The binder covered a patch of strands and loops on a TIGR03943 family putative permease subunit from an unclassified Curtobacterium. The surface had an aromatic, largely nonpolar center and a polar rim.

Target sequence: MGSASLSDATGAGAPVSLLGSESVDTSGYGVKDWAALIRQSTDTTALVGRELTLTGFVVPGSDDTFTLTRFVVSCCAVDAQPVGIGVTTDGTPPPENQWVRVEGALAANPDTSSDARLVIRAATVTRVGQPSDPYEY

Starting binder, an 86-residue minibinder: SLIQMEMKRMVREAILEMESLSLEEAKELVRTVIRMMRRLVRIENDSETKTLYTILSQLLNAEVRKKFPDRADEVEEFFEEVLREN

In silico complex, binder last:
């Protein structure tokens, strides 16, 4: 085996492509996972255009935006942490507290004063009921 | 802020109290807590406090849903009603 620069000797856990940016398998990602991926990325422009479908409840934002929000629970419900990703829409945002499914793609945040580098540009926002398990883990 | 800390405290205590309650008792507790949080939001009426109110109300919703999984329709109807109140 060459040095670690050619392959990871412990690569059994995740596939790594020599010639491409290794894409993480994002099927099954929730709000928590996407938020973590965005936060950890040094070059978020590589994530622009990534398509995603997420479910969460609406926390109102400014103008035509809202935050798609879920709770992450690690041990106990009393320690639940809210996590969210900003969503831009082309119309009236859904009402506060509504559970929605958002289909869209990551885009650069048009609000340059925001600390959030990426948002979801929604293609569709659909009202849904609260999930049977409302938490992410 | 002291208002935000009080809202968090009320919700934490409600979640712990729910462990021993029926659904009807839990609904009454949640309605009381949400009503009290609304009063506190009127006192400290800024966007951060309003956001916290929404988040904490949804945490109560999640907990009731989780504790009474066989009565999901009743829980959903209850929260639609209580969150519509002023």
């Amino acid at each position: 085996m060459g040095s670690a620069s050619l392959s990871d000797a412990t690569g059994a856990g995740a596939p790594v492509s020599l010639l491409g940016s290794e894409s993480v398998d994002t099927s099954g990602y929730g709000v928590k996972d996407w938020a973590a991926l965005i936060r950890q990325s040094t070059d978020t422009t590589a994530l622009v255009g990534r398509e995603l479908t997420l479910t969460g409840f609406v926390v109102p934002g400014s103008d035509d935006t809202f935050t798609l929000t879920r709770f992450v629970v690690s041990c106990c419900a009393v320690d639940a942490q809210p996590v969210g990703i900003g969503v831009t829409t082309d119309g009236t945002p859904p009402p506060e507290n509504q559970w929605v499914r958002v289909e869209g793609a990551l885009a650069a945040n048009p609000d340059t004063s925001s600390d959030a580098r990426l948002v979801i540009r929604a293609a569709t926002v659909t009202r849904v009921g609260q999930p049977s398990d409302p938490y992410e883990y | 802020s002291l208002i935000q800390m009080e809202m968090k405290r009320m919700v934490r205590e409600a979640i712990l109290e729910m462990e021993s309650l029926s659904l009807e008792e839990a609904k009454e507790l949640v309605r009381t807590v949400i009503r009290m949080m609304r009063r506190l939001v009127r006192i400290e009426n800024d966007s951060e406090t309003k956001t916290l109110y929404t988040i904490l109300s949804q945490l109560l919703n999640a907990e009731v849903r989780k504790k009474f999984p066989d009565r999901a329709d009743e829980v959903e109807e209850f929260f639609e009603e209580v969150l519509r109140e002023n």

The binder's helix 3 lay across target Phe57, Phe71, Trp99, Pro134 and Tyr135. Helix 1 met the loop bearing target Val78, and helix 4 reached target Asn97 and Arg127.

All structures here were computed, so every binding effect is a prediction, not a measurement. Each step changed the template, meaning the best design so far, initially the starting binder.

## Step 1: E76K, E80K, L83I

On binder helix 4, Glu76 grazed target Gly129, Glu80 formed a salt bridge with target Arg127, and Leu83 lay against target Asn97. Once these changes were introduced, the predicted interaction weakened greatly. Neither lysine found a steady partner, and Ile83 only brushed Asn97. Reversing the charge facing Arg127 probably contributed.

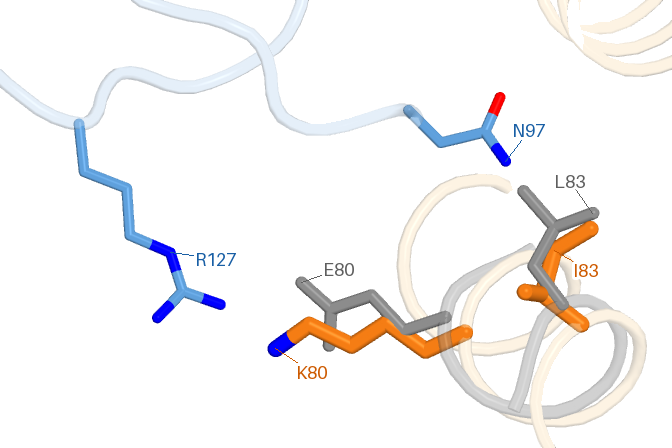
L83I and E80K near target Asn97 and Arg127, with old side chains gray, new ones orange and target residues blue. Each close-up shows one of several predicted models, with close polar atoms joined by dashes; the discussion ignores those that don't recur across predictions.

## Step 2: I55A, N61L, E80A

Binder Ile55 rested on target Phe71 and Pro82, Asn61 skimmed target Trp99 and Gln130, and Glu80 paired with target Arg127. Engineered into the template, these changes loosened predicted binding sharply. No reliable pose emerged, so blaming the lost nonpolar bulk or salt bridge remained conjecture.

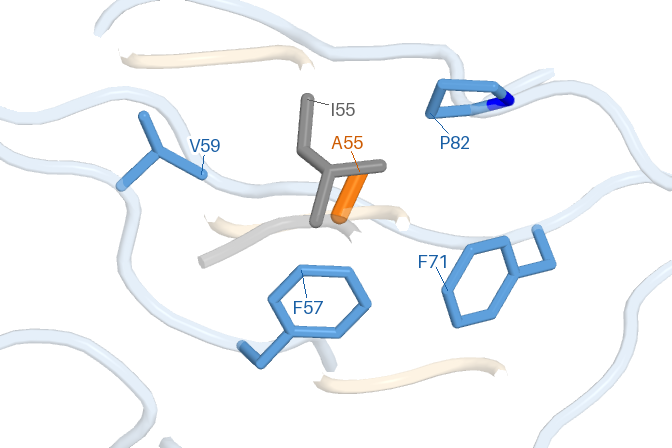
I55A beside target Phe57, Val59, Phe71 and Pro82.

## Step 3: R65Q

Binder Arg65 lay along target Gln130 and Ser132. The R65Q variant was predicted to associate far less readily than the template. The shorter glutamine only grazed Gln130, a small loss that hardly explained so large a drop.

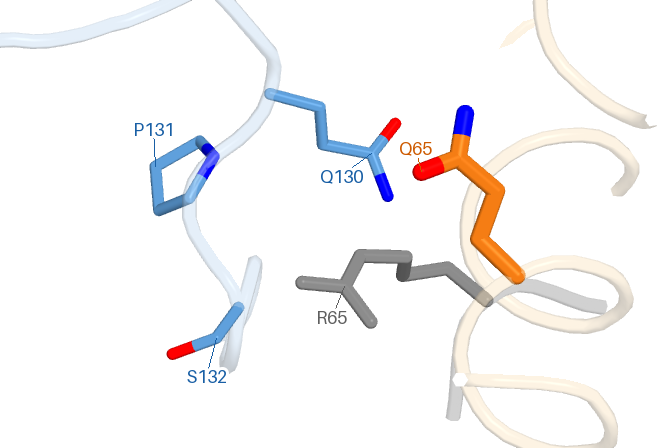
R65Q beside target Gln130, Pro131 and Ser132.

## Step 4: T51S, R65Q, K66A

Binder Thr51 touched target Val59, and Arg65 met target Gln130 and Ser132. Binder Lys66 packed against target Tyr135, paired with Asp133 and hydrogen-bonded to Tyr137. Were these changes adopted, the target was expected to be held much more weakly. All three replacements made only glancing contact. Alanine could reproduce neither lysine's reach nor its charge, though R65Q alone had already been costly.

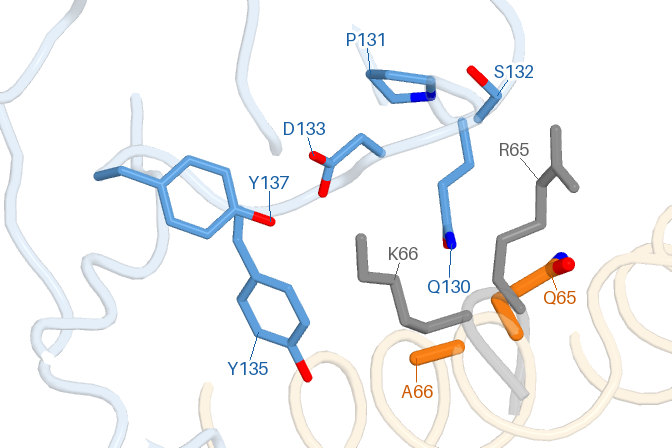
R65Q and K66A near target Gln130, Ser132, Asp133, Tyr135 and Tyr137.

## Step 5: R12N, I15T, L59V

Binder Arg12 and Ile15 leaned on target Val78, and Leu59 on target Phe71. With these changes in place, the modeled interaction weakened greatly. The complex could not be placed with confidence; smaller side chains may have left both nonpolar spots poorly covered.

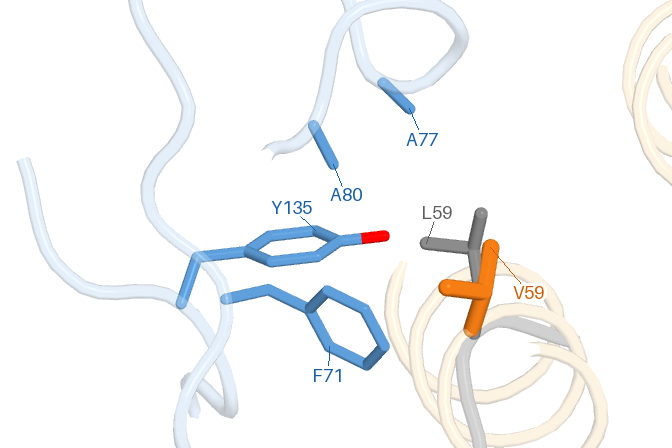
L59V, overlaid on the template's pose, near target Phe71, Ala77, Ala80 and Tyr135.

## Step 6: A62I

Binder Ala62, on helix 3, touched target Pro134 and Tyr135. Built into the template, A62I tightened predicted binding. Isoleucine kept both contacts and reached target Phe71 and Trp99. Filling this aromatic hollow apparently outweighed the hydrogen bonds that binder Gln58 lost. This variant became the template.

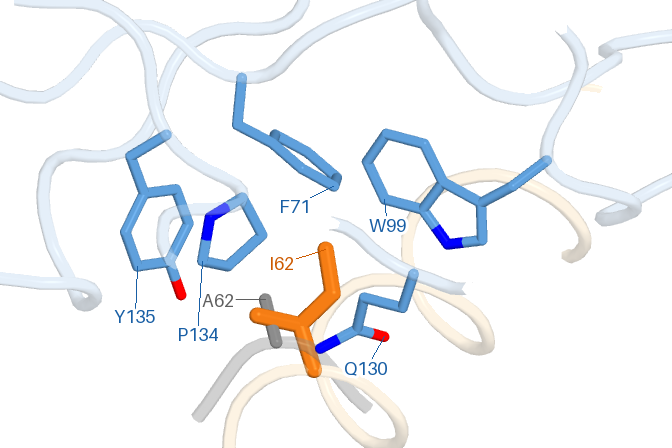
A62I among target Phe71, Trp99, Pro134 and Tyr135.

## Step 7: L16R, E48Q, I62L

Binder Leu16 covered target Val78, Glu48 had no steady partner, and Ile62 filled the aromatic hollow. This variant was computed to associate far less readily. Arg16 left Val78, Gln48 stayed unengaged, and Leu62 traded target Trp99 for Gln130. Either the lost nonpolar cover or leucine's different branching could have been responsible.

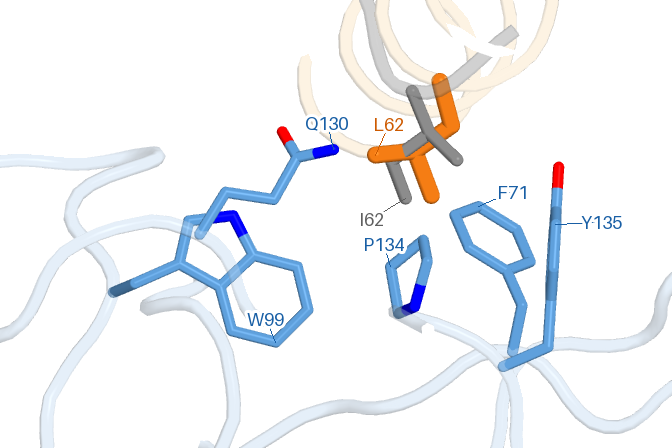
I62L among target Phe71, Trp99, Gln130, Pro134 and Tyr135.

## Step 8: T54I, Q58D, I62Y

Binder Thr54 hydrogen-bonded to target Glu96, Gln58 lay on target Phe57 and Phe71 while bonding to Asn97's backbone, and Ile62 occupied the hollow. With these changes adopted, the expected hold was much weaker. No trustworthy pose was found. Lost hydrogen bonds, a buried charge and an oversized ring were all possible causes.

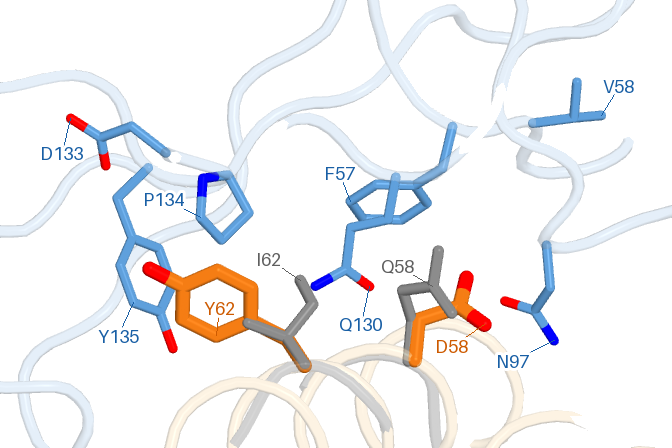
I62Y and Q58D, overlaid on the template's pose, near target Phe57, Asn97, Pro134 and Tyr135.

## Step 9: L16I, L59R, R65Q

Binder Leu16 touched target Val78, Leu59 met target Phe71, Ala80 and Tyr135, and Arg65 lay on target Gln130. Once these changes were made, the predicted interaction persisted about unaltered, and the template stayed. Ile16 and Gln65 kept their partners. Arg59 retained Phe71 and hydrogen-bonded to Tyr135 and the backbone of target Ala77, suggesting room for a polar group there.

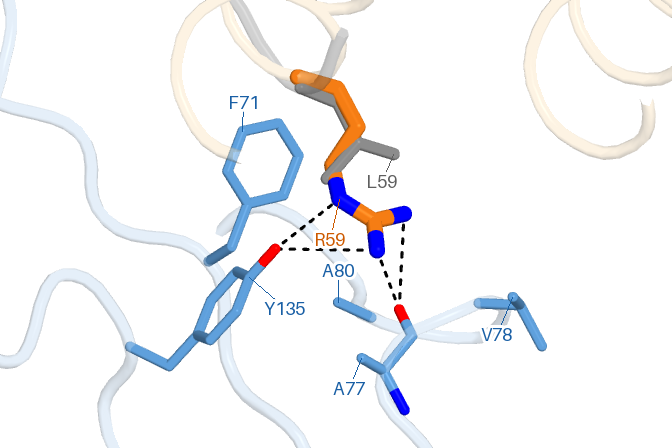
L59R near target Phe71, Ala77 and Tyr135.

## Step 10: L59I

Binder Leu59 spanned target Phe71, Ala80 and Tyr135. Placed in the template, L59I loosened modeled binding. Isoleucine kept only Phe71, probably because branching near the backbone shortened its reach.

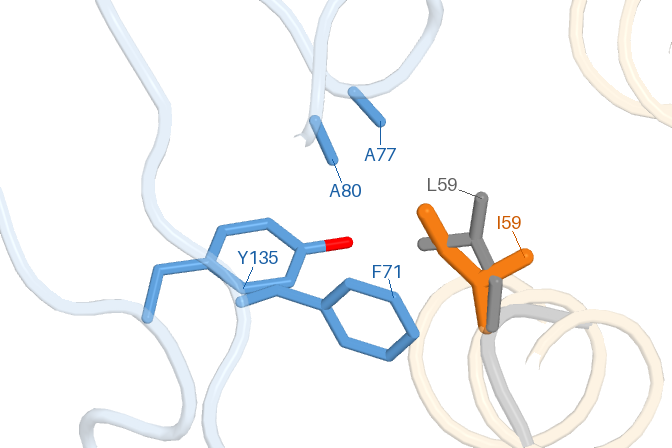
L59I near target Phe71, Ala77, Ala80 and Tyr135.

## Step 11: L59H

Binder Leu59 offered only nonpolar contact to target Phe71, Ala80 and Tyr135. The L59H variant was predicted to associate more readily. Histidine packed against target Phe71 and Val78 and hydrogen-bonded to Ala77's backbone. A compact ring that could both pack and bond seemed to suit this loop edge, and the variant became the template.

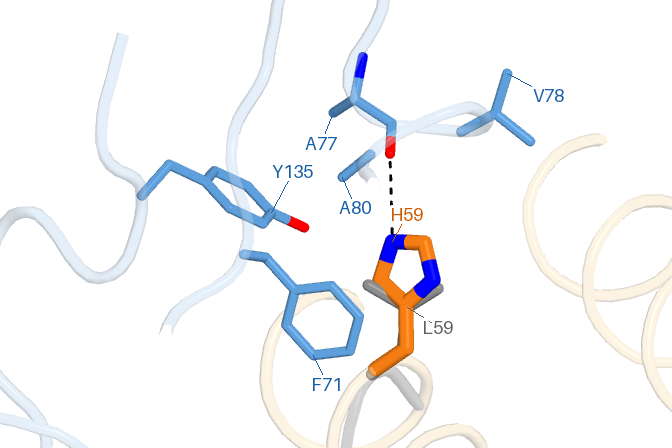
L59H near target Phe71, Ala77 and Val78.

## Step 12: E63K

Binder Glu63 hydrogen-bonded to target Tyr135. Were E63K adopted, the target was expected to be held far more weakly. Lysine scarcely reached Tyr135, and binder His59 lost target Val78. The tyrosine hydroxyl probably favored an acceptor, which lysine's side chain could not supply.

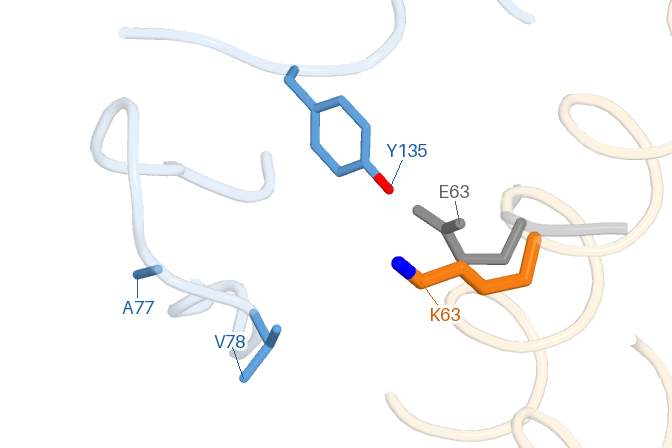
E63K near target Ala77, Val78 and Tyr135.

## Step 13: I62N, E63R, L83Y

Binder Ile62 filled the hollow, Glu63 bonded to target Tyr135, and Leu83 now only brushed target Asn97. Once these changes were introduced, the computed interaction weakened greatly. Asn62 bonded to target Gln130 but abandoned Phe71 and Trp99. Arg63 touched target Ala77 and bonded to Tyr135 only through backbone, while Tyr83 packed against Asn97. These gains apparently could not replace the nonpolar filling and the carboxylate.

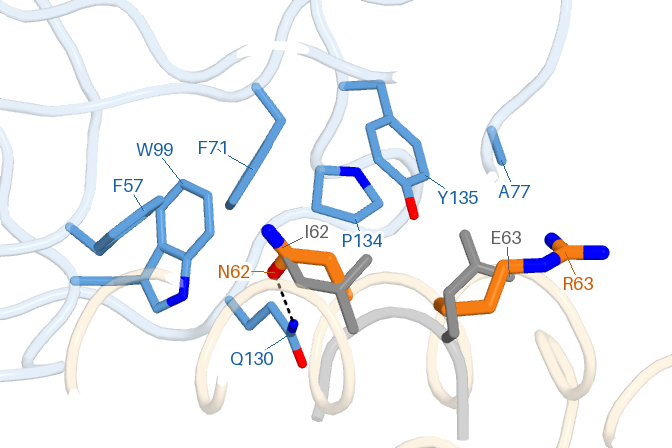
I62N and E63R near target Phe71, Ala77, Trp99, Gln130 and Tyr135.

## Step 14: R65Y

Binder Arg65 rested on target Gln130. Engineered into the template, R65Y roughly preserved predicted binding and was not kept. Tyrosine added target Ser132, Pro134 and a hydrogen bond to Pro131's backbone. Binder Ile62 lost target Trp99, however, perhaps canceling the gain.

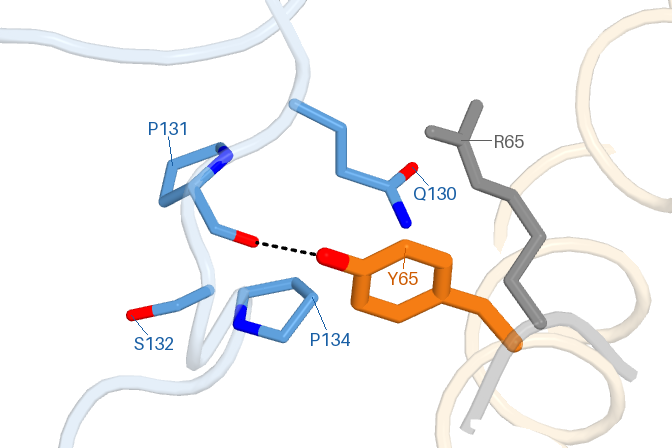
R65Y along target Gln130, Pro131, Ser132 and Pro134.

## Step 15: R12E

Binder Arg12 lay on target Val78 and formed a salt bridge with Asp79. The R12E variant was predicted to associate less readily. Glutamate barely reached Val78 and lost the bridge, and its negative charge probably repelled Asp79.

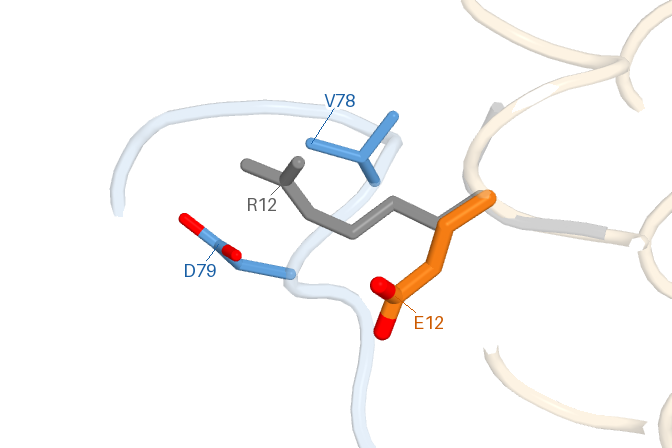
R12E beside target Val78 and Asp79.

## Step 16: H59W

Binder His59 touched target Phe71 and Val78 and bonded to Ala77's backbone. With H59W adopted, the expected hold was weaker. Tryptophan kept Phe71 and engaged target Ala80 and Tyr135, but gave up Val78 and the backbone bond. Binder Arg12 also lost Val78, suggesting that the larger ring fitted this loop poorly.

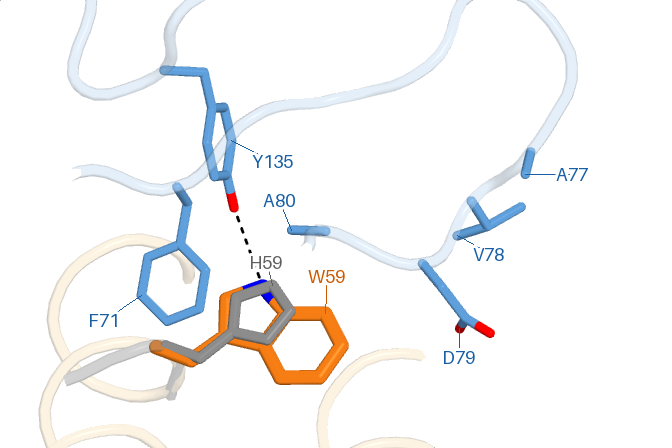
H59W near target Phe71, Ala77, Val78, Ala80 and Tyr135.

## Step 17: R12N, I62V, R65Y

Binder Arg12 engaged target Val78 and Asp79, Ile62 filled the hollow, and Arg65 touched target Gln130. After these changes, the modeled interaction weakened. Asn12 lost the salt bridge, Val62 missed target Trp99, and Tyr65 spread along the rim. Since R65Y alone had been neutral, the two shortened side chains were likelier causes.

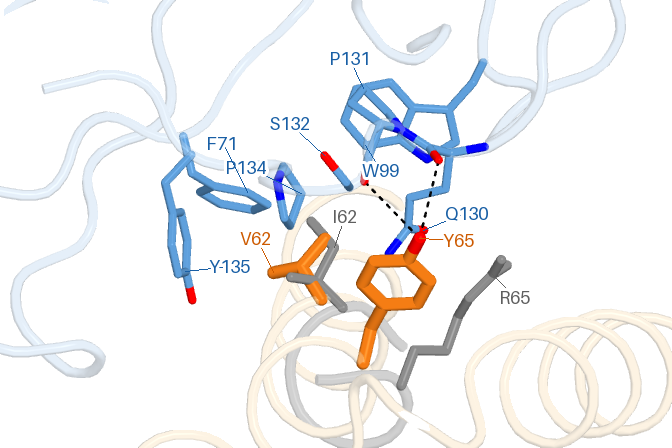
I62V and R65Y near target Phe71, Trp99, Gln130, Ser132 and Pro134.

## Step 18: R65K

Binder Arg65 again rested on target Gln130. Introduced into the template, R65K left predicted binding about the same and was not kept. Lysine only skimmed Gln130, so that contact seemed to matter little in this template.

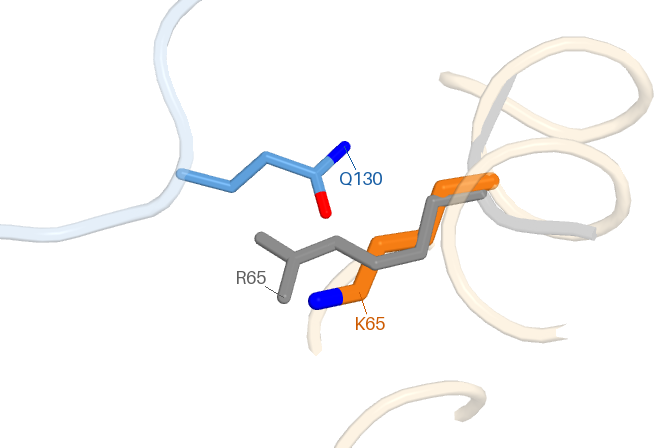
R65K beside target Gln130.

## Step 19: T51S, R65Q, K66L

Binder Thr51 touched target Val59, Arg65 met target Gln130, and Lys66 lay on target Tyr135. This variant was predicted to associate more readily and became the template. Ser51 made only light contact, Gln65 kept Gln130, and Leu66 covered both target Pro134 and Tyr135. Leucine plausibly suited those rings better than alanine had in step 4, but the templates differed and no change was isolated here.

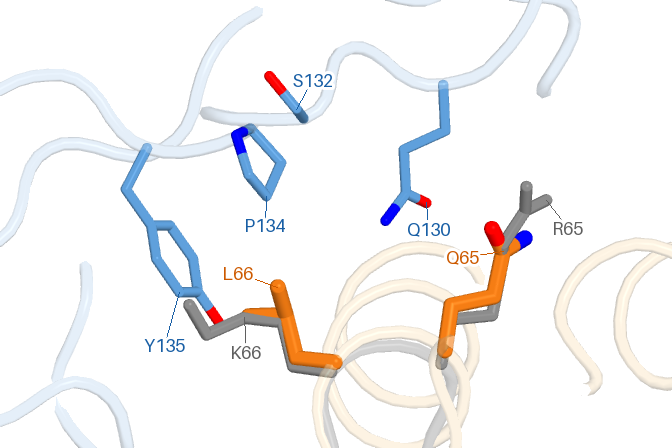
K66L and R65Q near target Gln130, Ser132, Pro134 and Tyr135.

## What the predictions favored

The best design carried T51S, L59H, A62I, R65Q and K66L. It was predicted to bind far better than the starting binder, with a confidently modeled interface.

Final binder: SLIQMEMKRMVREAILEMESLSLEEAKELVRTVIRMMRRLVRIENDSETKSLYTILSQHLNIEVQLKFPDRADEVEEFFEEVLREN

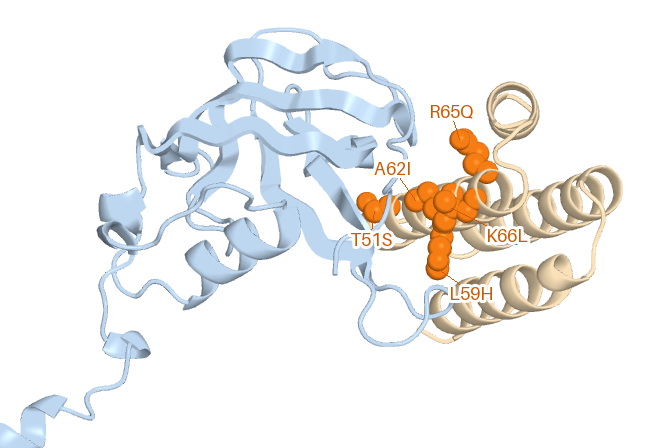
The final complex, with the target pale blue, the binder pale orange and side chains differing from the start as orange spheres.

The predictions favored isoleucine at binder position 62, filling the hollow formed by target Phe71, Trp99, Pro134 and Tyr135. At 59 they favored histidine, which packed while bonding to target Ala77's backbone. They also favored an acceptor at 63 for target Tyr135 and arginine at 12 for target Val78 and Asp79.

Support was less direct for nonpolar side chains at binder positions 15, 16, 55 and 66, for Gln58 against target Phe57 and Asn97, and for Glu80 opposite target Arg127, since these were changed only in combinations. Binder position 65 tolerated several side chains in later templates, although glutamine had been costly at the start.

The predictions argued against reversing the charge at binder positions 12, 63 and probably 80, and against isoleucine or tryptophan at 59. Every variant that replaced Ile62 also fared worse, though always alongside other changes.